# Mutating a minibinder against an M48 family metallopeptidase

The starting design is a 67-residue minibinder that rests two helices against an M48 family metallopeptidase from an uncultured Alistipes species.

Target sequence, possibly one domain of the protein: RAALPPQLDPREEREQTEALRRAAQADLPPRIERLARQKGLRYAGLTIRAARTKWGSCSGRNTISLNLYLMTLPEHLRDFVILHELCHTVHHDHSPRFHALLDRLTGGREKELARELKRFAIRG

Starting binder: QISEEEIREILERGYRLAQRIYRRFRARGDEAKADGVFVAYFVFRREVKVNNNLRAYDEFIEFVRSL

Here is the predicted structure of the unmutated complex.
């Protein structure tokens, strides 16, 4: 059996999550605004939340949701996730066109970065 | 060979340190440094849980000392 991680009472868990949320609220909005401007992309809105299985998502109306746990990633992977969601404002699937755009925006490094990102667990 | 007990102990030790330092920076009004402590704690936790890298505790300690 795998070892269980230390269990926190609900109050301690909320304290940790709120610290990450504040860090994310300080970093992620200016970061996505900068990346969108640099790449000539637009998005309709941003939400920041905790999620168990996804680093981010993009709605059909181009509202981007970013996981507050992005703050635990190296900066270049944080940028990669954001670029991934920004590409969904143009291509709402994972078609060849989506991958071509993301690869262009990452200077040809899409597959490398995606592979690197898979090494990270969202909540650890 | 790293035991489940060793992993549990080092994670608990890291958490309690993070909590103490977080409280200290909060009391000083330095919210950014306080929140940064828990960001660093989650990085350390991932290294231990995913990669069995107990040396990540030393890196976490060095980070906290640099604040």
């Amino acid at each position: 059996r795998a070892a269980l991680p230390p269990q926190l009472d609900p109050r301690e868990e909320r304290e940790q999550t709120e610290a990450l949320r504040r860090a994310a609220q300080a970093d992620l909005p200016p970061r996505i605004e900068r990346l969108a401007r640099q790449k000539g992309l637009r998005y309709a809105g941003l939400t920041i939340r905790a999620a168990r299985t996804k680093w981010g998502s993009c709605s059909g109306r181009n509202t981007i949701s970013l996981n507050l746990y992005l703050m635990t990633l190296p900066e270049h992977l944080r940028d990669f996730v954001i670029l991934h969601e920004l590409c969904h404002t143009v291509h709402h699937d994972h078609s060849p066109r989506f991958h071509a755009l993301l690869d262009r925006l990452t200077g040809g490094r899409e597959k490398e970065l995606a592979r690197e990102l898979k090494r990270f667990a969202i909540r650890g | 060979q790293i035991s489940e007990e060793e992993i549990r102990e080092i994670l608990e030790r890291g958490y309690r340190l993070a909590q103490r330092i977080y409280r200290r920076f909060r009391a000083r009004g330095d919210e950014a440094k306080a929140d940064g402590v828990f960001v660093a704690y989650f990085v350390f936790r991932r290294e231990v849980k995913v990669n069995n890298n107990l040396r990540a505790y030393d890196e976490f300690i060095e980070f906290v000392r640099s604040l």

The binder's first helix lies along target Glu12, Glu15 and Gln16. Its second runs from target Arg22 past Ala19 and Leu20 toward the target's Thr72 and C-terminal loop. Every structure and binding effect here is computed, not measured.

Each mutation is made on the baseline, meaning the best design so far. Residues belong to the binder unless identified as the target's.

## 1. Glu31Ser

Glu31, on the second helix, lies against target Arg22 and forms a salt bridge with it. With serine, predicted binding is essentially unchanged, so the baseline stays. Ser31 finds no lasting partner, which suggests that this salt bridge is dispensable.

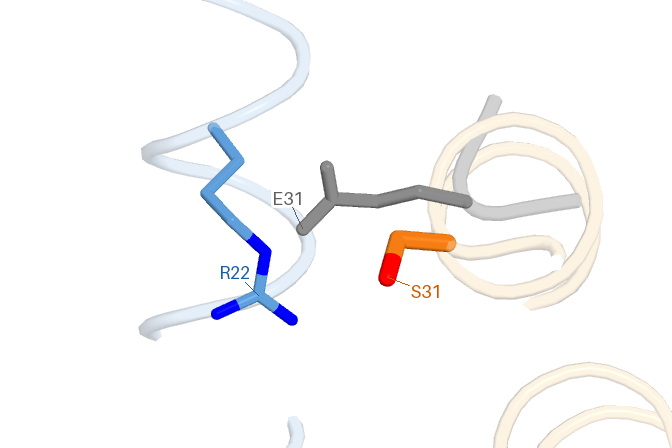
Glu31Ser beside target Arg22, with the old side chain gray, the new one orange and target residues blue. Here and below, any dashes link polar atoms that lie close in one sampled model; the text goes by what most predictions agree on, which may be fewer bonds.

## 2. Arg16Gln

On the first helix, Arg16 pairs with the negative charge of target Glu12. Predicted affinity stays about level, and the mutation is not kept. Gln16 makes no consistent contact, so a positive charge at this position seems to add little.

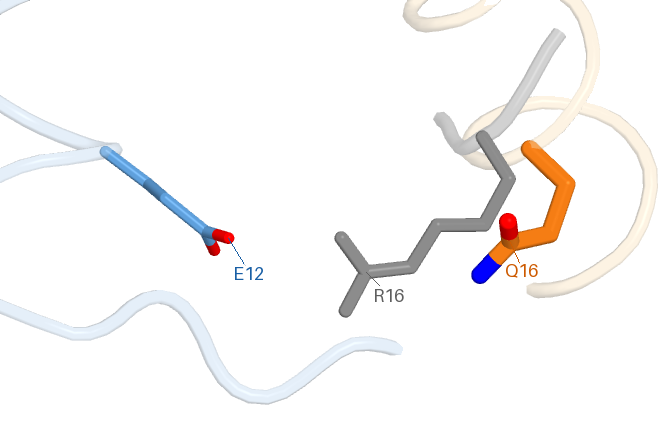
Arg16Gln near target Glu12.

## 3. Tyr22Trp

Tyr22, on the first helix, leans on target Glu15 and hydrogen-bonds to target Arg22. Tryptophan is predicted to diminish binding, and tyrosine stays. The variant cannot be placed reliably on the target, so blaming the larger ring or the missing hydroxyl is only a guess.

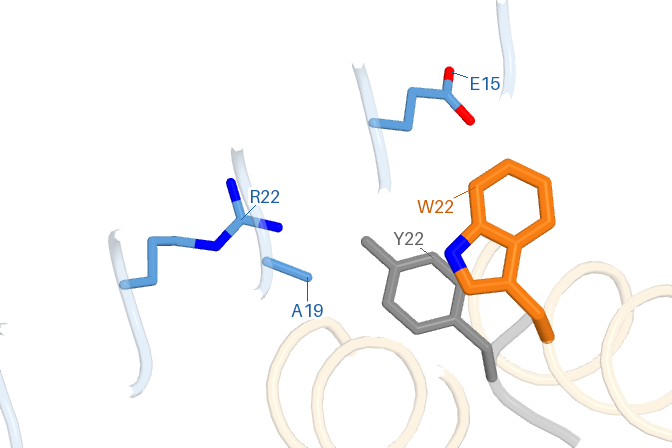
Tyr22Trp with target Glu15, Ala19 and Arg22.

## 4. Asp35Tyr

Asp35, on the second helix, sits against target Ala19 and Arg22, forming a salt bridge with the latter. Predicted affinity is much lower with tyrosine, which is discarded. No dependable binding arrangement emerges, but a bulky neutral ring plausibly fits poorly where a short acid met an arginine.

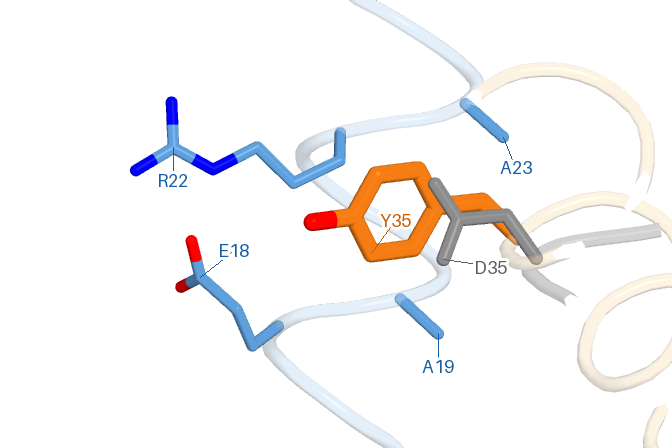
Asp35Tyr among target Glu18, Ala19, Arg22 and Ala23.

## 5. Tyr15Arg

Tyr15, on the first helix, contacts target Leu8, Glu12 and Gln16. Arginine is predicted to boost binding greatly, and this design becomes the baseline.

Arg15 lies along target Glu12 and takes over the salt bridge from Arg16, while Gln19 moves its hydrogen bond from target Glu12 to target Glu15. This acidic patch probably suits a well-placed positive charge better than an aromatic ring.

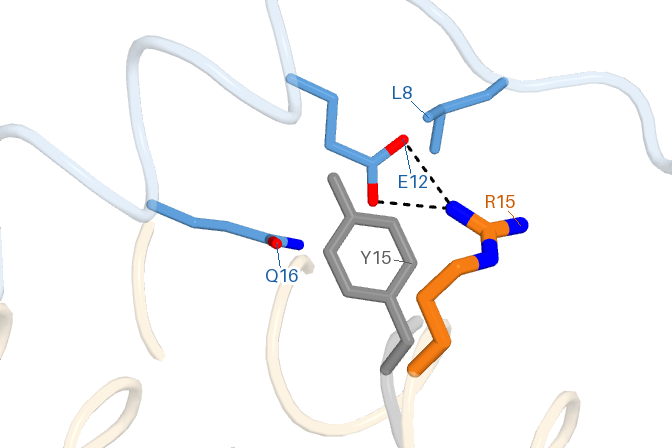
Tyr15Arg with target Leu8, Glu12 and Gln16.

## 6. Phe42Leu

From the second helix, Phe42 presses against target Gln16, Leu20 and Tyr69. Predicted binding is sharply reduced with leucine, so phenylalanine remains.

Leu42 touches target Leu20 and Thr72, but the binder shifts and Arg15 loses its salt bridge. Hydrophobicity alone appears insufficient here, and a flat ring may be what seats the helix.

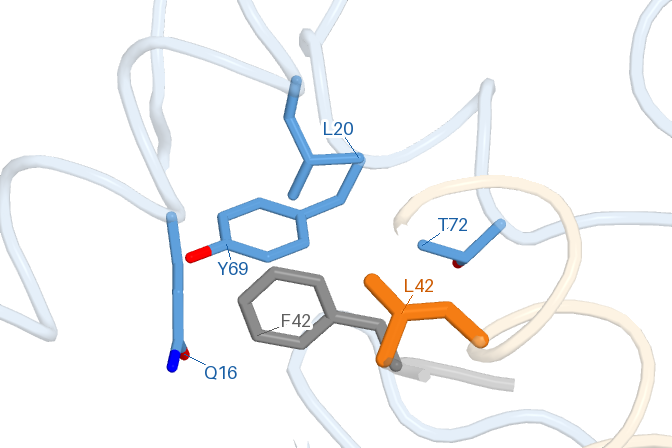
Phe42Leu amid target Gln16, Leu20, Tyr69 and Thr72.

## 7. Val43Ile

Next along the helix, Val43 rests on target Thr72. Isoleucine makes no appreciable difference to predicted affinity and is not adopted. It touches the same threonine, with the extra carbon apparently finding nothing new.

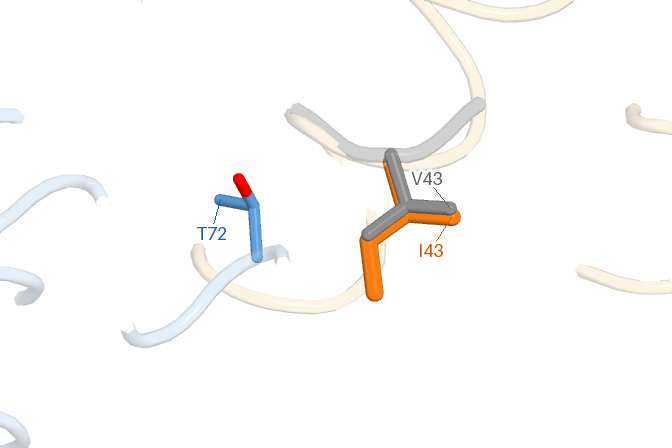
Val43Ile next to target Thr72.

## 8. Val43Gln

The same valine against target Thr72 now becomes a longer, polar glutamine. Predicted affinity is higher, and Gln43 joins Arg15 in the baseline.

Glutamine keeps the threonine contact and hydrogen-bonds to the backbone of target Met71. Neither valine nor isoleucine has a side chain that can do this, which likely explains the gain. Elsewhere, Gln19's hydrogen bond returns to target Glu12, and Val39 eases away from target Leu20 and Met71.

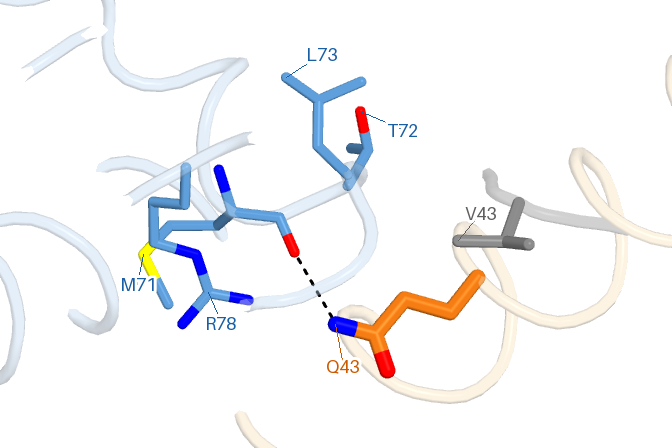
Val43Gln with target Met71, Thr72, Leu73 and Arg78.

## 9. Asp35Thr

A small, neutral threonine replaces the aspartate that touches target Ala19 and pairs with target Arg22. Predicted binding is reduced, and the baseline holds.

Thr35 contacts target Ala19 and Ala23 but leaves the arginine, which also loses its hydrogen bond with Tyr22 and its close packing with Glu31. Asp35 may therefore help position target Arg22 for its other partners.

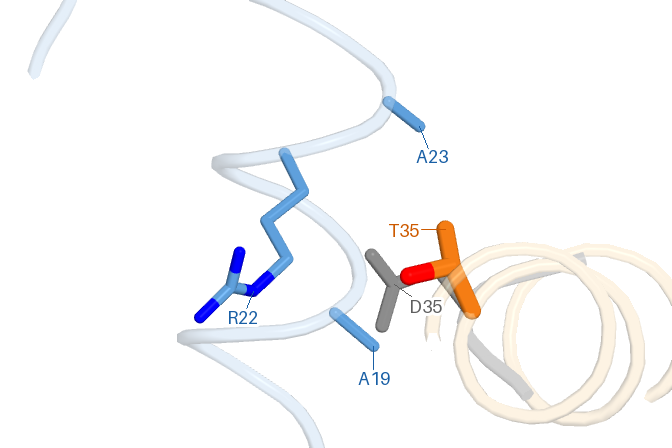
Asp35Thr facing target Ala19, Arg22 and Ala23.

## 10. Asp35Tyr

Tyrosine again replaces the aspartate paired with target Arg22, now with Arg15 and Gln43 present. It is predicted to diminish binding severely and is dropped.

Tyr35 reaches target Ala19 and Arg22 but cannot form the salt bridge, and Tyr22 and Glu31 lose the same contacts as with threonine. Added bulk may explain the larger penalty.

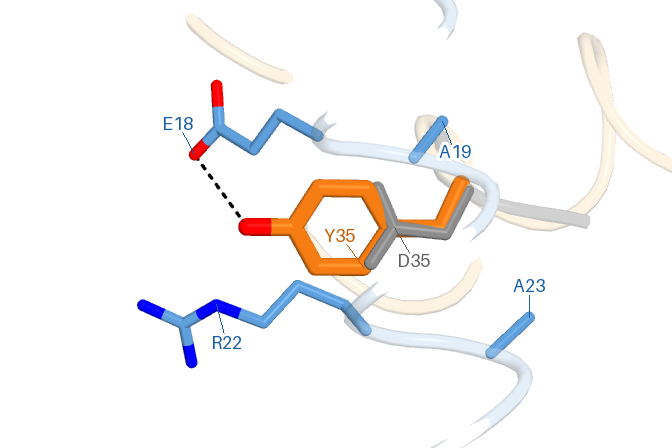
Asp35Tyr alongside target Glu18, Ala19, Arg22 and Ala23.

## 11. Phe38Met

Phe38, on the second helix, covers target Glu15, Gln16 and Ala19. With methionine, predicted binding is improved, and the mutation is carried forward.

Met38 retains target Gln16 and Ala19, and Tyr22 now reaches that alanine too. A slimmer, flexible side chain may let its neighbors settle more snugly against the target helix.

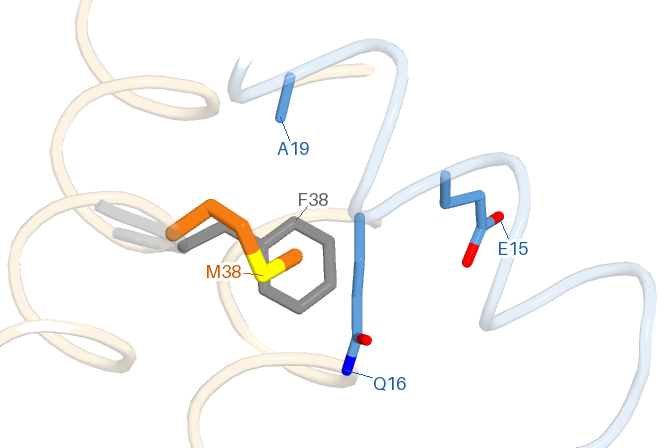
Phe38Met against target Glu15, Gln16 and Ala19.

## 12. Val50Ile

Late in the second helix, Val50 touches target Arg119 and Phe120, and its backbone hydrogen-bonds to that arginine. Predicted affinity is about the same with isoleucine, so valine stays. All these contacts persist, suggesting that extra size is tolerated without being useful.

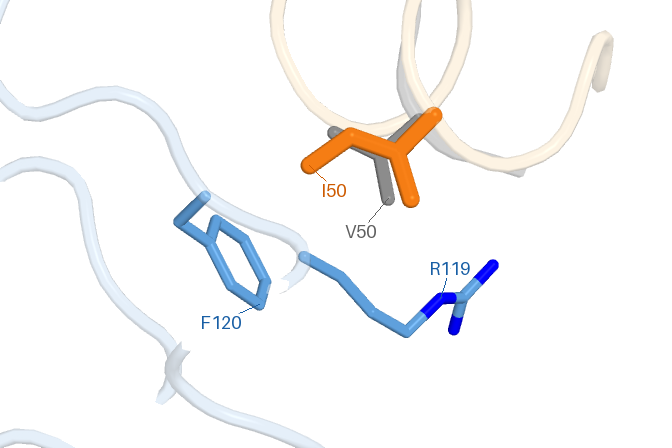
Val50Ile beside target Arg119 and Phe120.

## 13. Arg46Lys

Arg46, on the second helix, lies against target Thr72, Phe120 and Gly124. It hydrogen-bonds to that threonine and to the target backbone at Ala121, Ile122 and Gly124. Lysine leaves predicted binding effectively unchanged and is not kept.

Lys46 loses the threonine hydrogen bond but preserves the backbone bonds and adds contact with target Leu73. Either long, positive side chain seems able to hold the target's C-terminal loop.

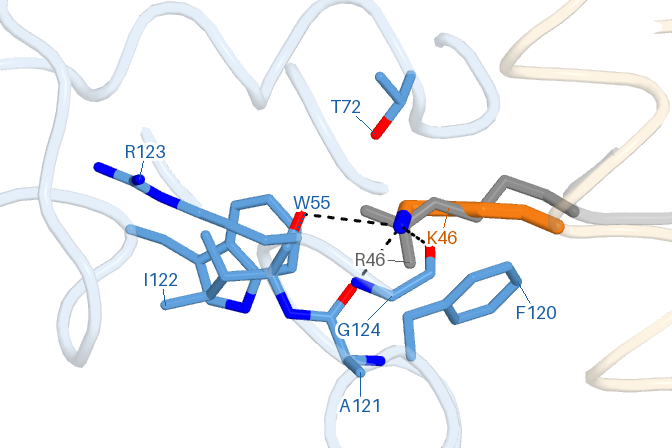
Arg46Lys with target Trp55, Thr72 and Phe120 through Gly124.

## 14. Asp35Glu

This mutation lengthens the acid facing target Ala19 and Arg22 by one methylene. Predicted affinity is far lower, and aspartate is retained.

Glu35 still touches the arginine, but the salt bridge and the alanine contact are gone. Together with threonine and tyrosine, this suggests that the position needs both a negative charge and aspartate's short reach.

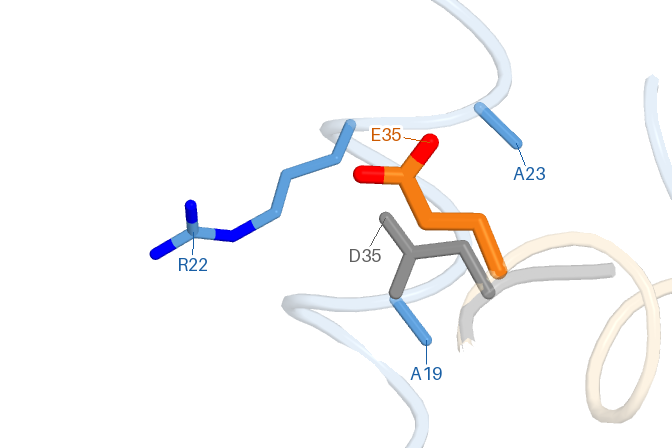
Asp35Glu near target Ala19, Arg22 and Ala23.

## 15. Arg26Lys

Arg26, on the first helix, places a positive charge near the equally positive target Arg22. Predicted binding hardly moves with lysine, and the baseline stands. Lys26 keeps the like charges close, so this design does not test whether removing the possible repulsion would help.

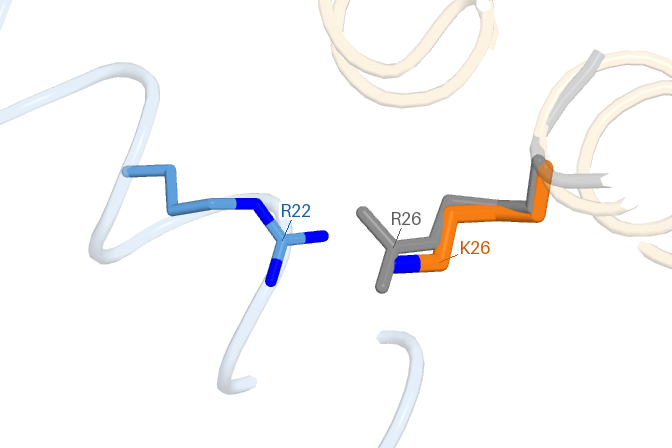
Arg26Lys opposite target Arg22.

## 16. Arg15Asp

Aspartate replaces the arginine that lies along target Glu12 and forms a salt bridge with it. Predicted binding is greatly reduced, so Arg15 stays.

Asp15 only grazes target Pro5, the binder moves, and Gln19 loses hold of target Glu12. The likely cause is trading an attractive charge for one that the acidic patch repels.

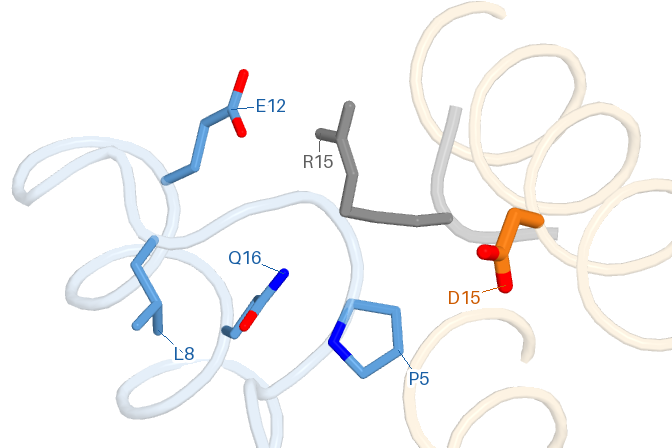
Arg15Asp with target Pro5, Leu8, Glu12 and Gln16.

## 17. Phe42His

In the current baseline, Phe42 contacts target Gln16, Leu20 and Thr72. Histidine gives similar predicted affinity and is not carried forward.

His42 rests on the leucine and threonine and hydrogen-bonds to the glutamine. Set beside Phe42Leu, this supports the idea that ring shape matters more here than hydrophobicity.

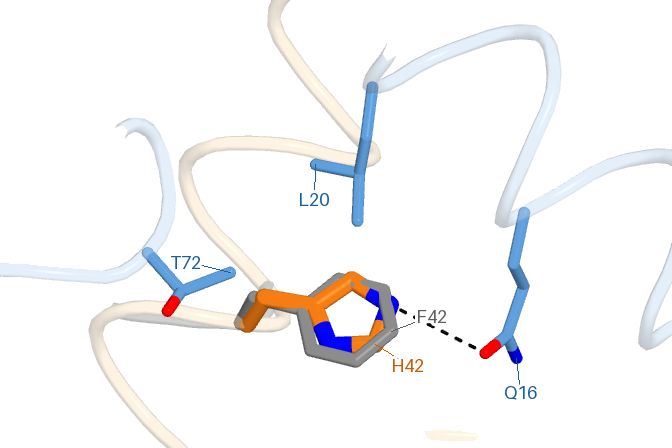
Phe42His among target Gln16, Leu20 and Thr72.

## 18. Val39Asp

Val39, on the second helix, makes only glancing contact with target Leu20, Ala23 and Met71. Aspartate is predicted to diminish binding substantially and is rejected.

The variant's placement is too uncertain for contacts to explain the loss. One possibility is that a carboxylate must shed water in these nonpolar surroundings without gaining a partner.

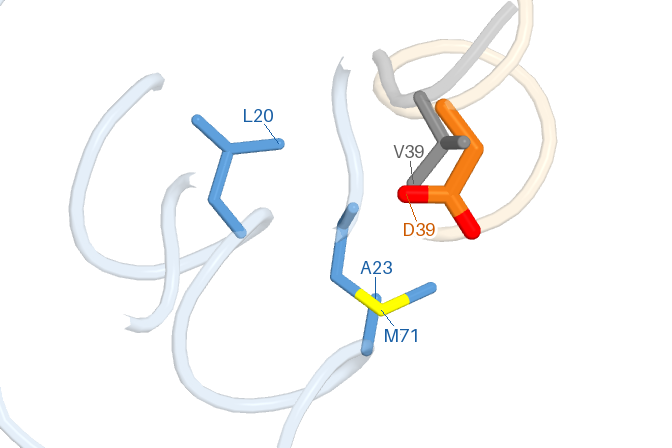
Val39Asp overlaid on the baseline's pose, with target Leu20, Ala23 and Met71.

## 19. Gln19Glu

Gln19, on the first helix, touches target Glu12 and hydrogen-bonds to it. With the similarly shaped glutamate, predicted affinity is much lower, and glutamine stays.

Glu19 puts a negative charge beside target Glu12, and Arg15 loses its salt bridge to that residue. Repulsion probably disrupts the neighboring interaction as well as the local one.

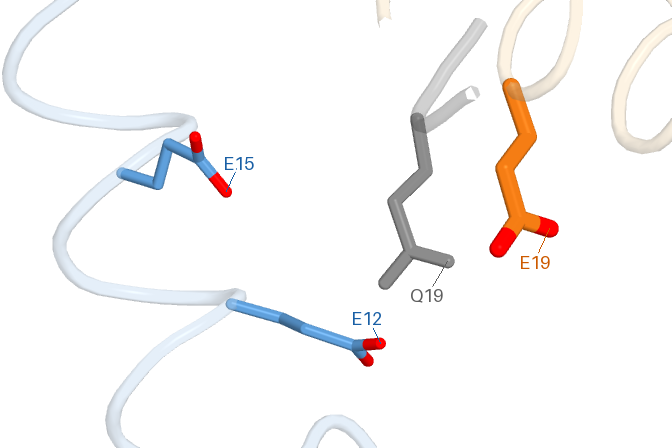
Gln19Glu beside target Glu12 and Glu15.

## The best design and what this target wants

The best design is Tyr15Arg/Phe38Met/Val43Gln, with a confidently modelled interface and much higher predicted affinity than the start.

Final binder: QISEEEIREILERGRRLAQRIYRRFRARGDEAKADGVMVAYFQFRREVKVNNNLRAYDEFIEFVRSL

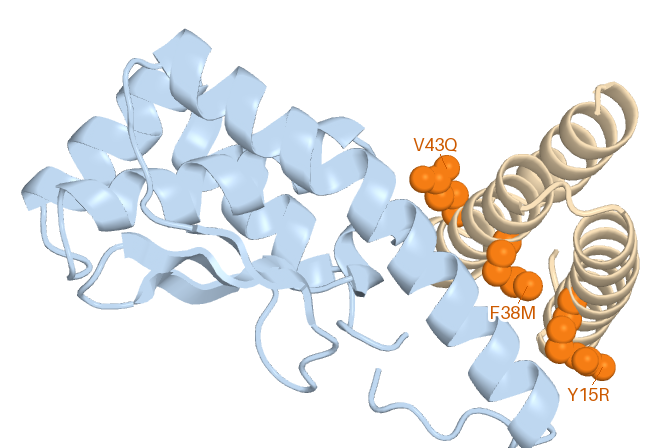
The final complex, with the target pale blue, the binder pale orange and the Tyr15Arg/Phe38Met/Val43Gln side chains as orange spheres.

The predictions favor carefully placed charges at two sites. Target Glu12 is best served by arginine at binder position 15, supported by neutral Gln19. Target Arg22 is best served by the short acid Asp35, with Tyr22 alongside.

Along the second helix, the predictions favor flexible methionine at 38, nonpolar valine at 39, a flat ring at 42 and a glutamine at 43 that reaches the target backbone. Arginine or lysine at 46 engages the target's C-terminal loop, and valine or isoleucine suits 50.

The changes to avoid, on this computed evidence, are acids at 15, 19 or 39, tryptophan at 22, leucine at 42 and every tested replacement for Asp35, even glutamate. A contact alone is a poor guide to importance: the starting salt bridges from Arg16 and Glu31 can each go with little predicted effect, while putting a charge on the lightly engaged position 39 carries a large predicted cost.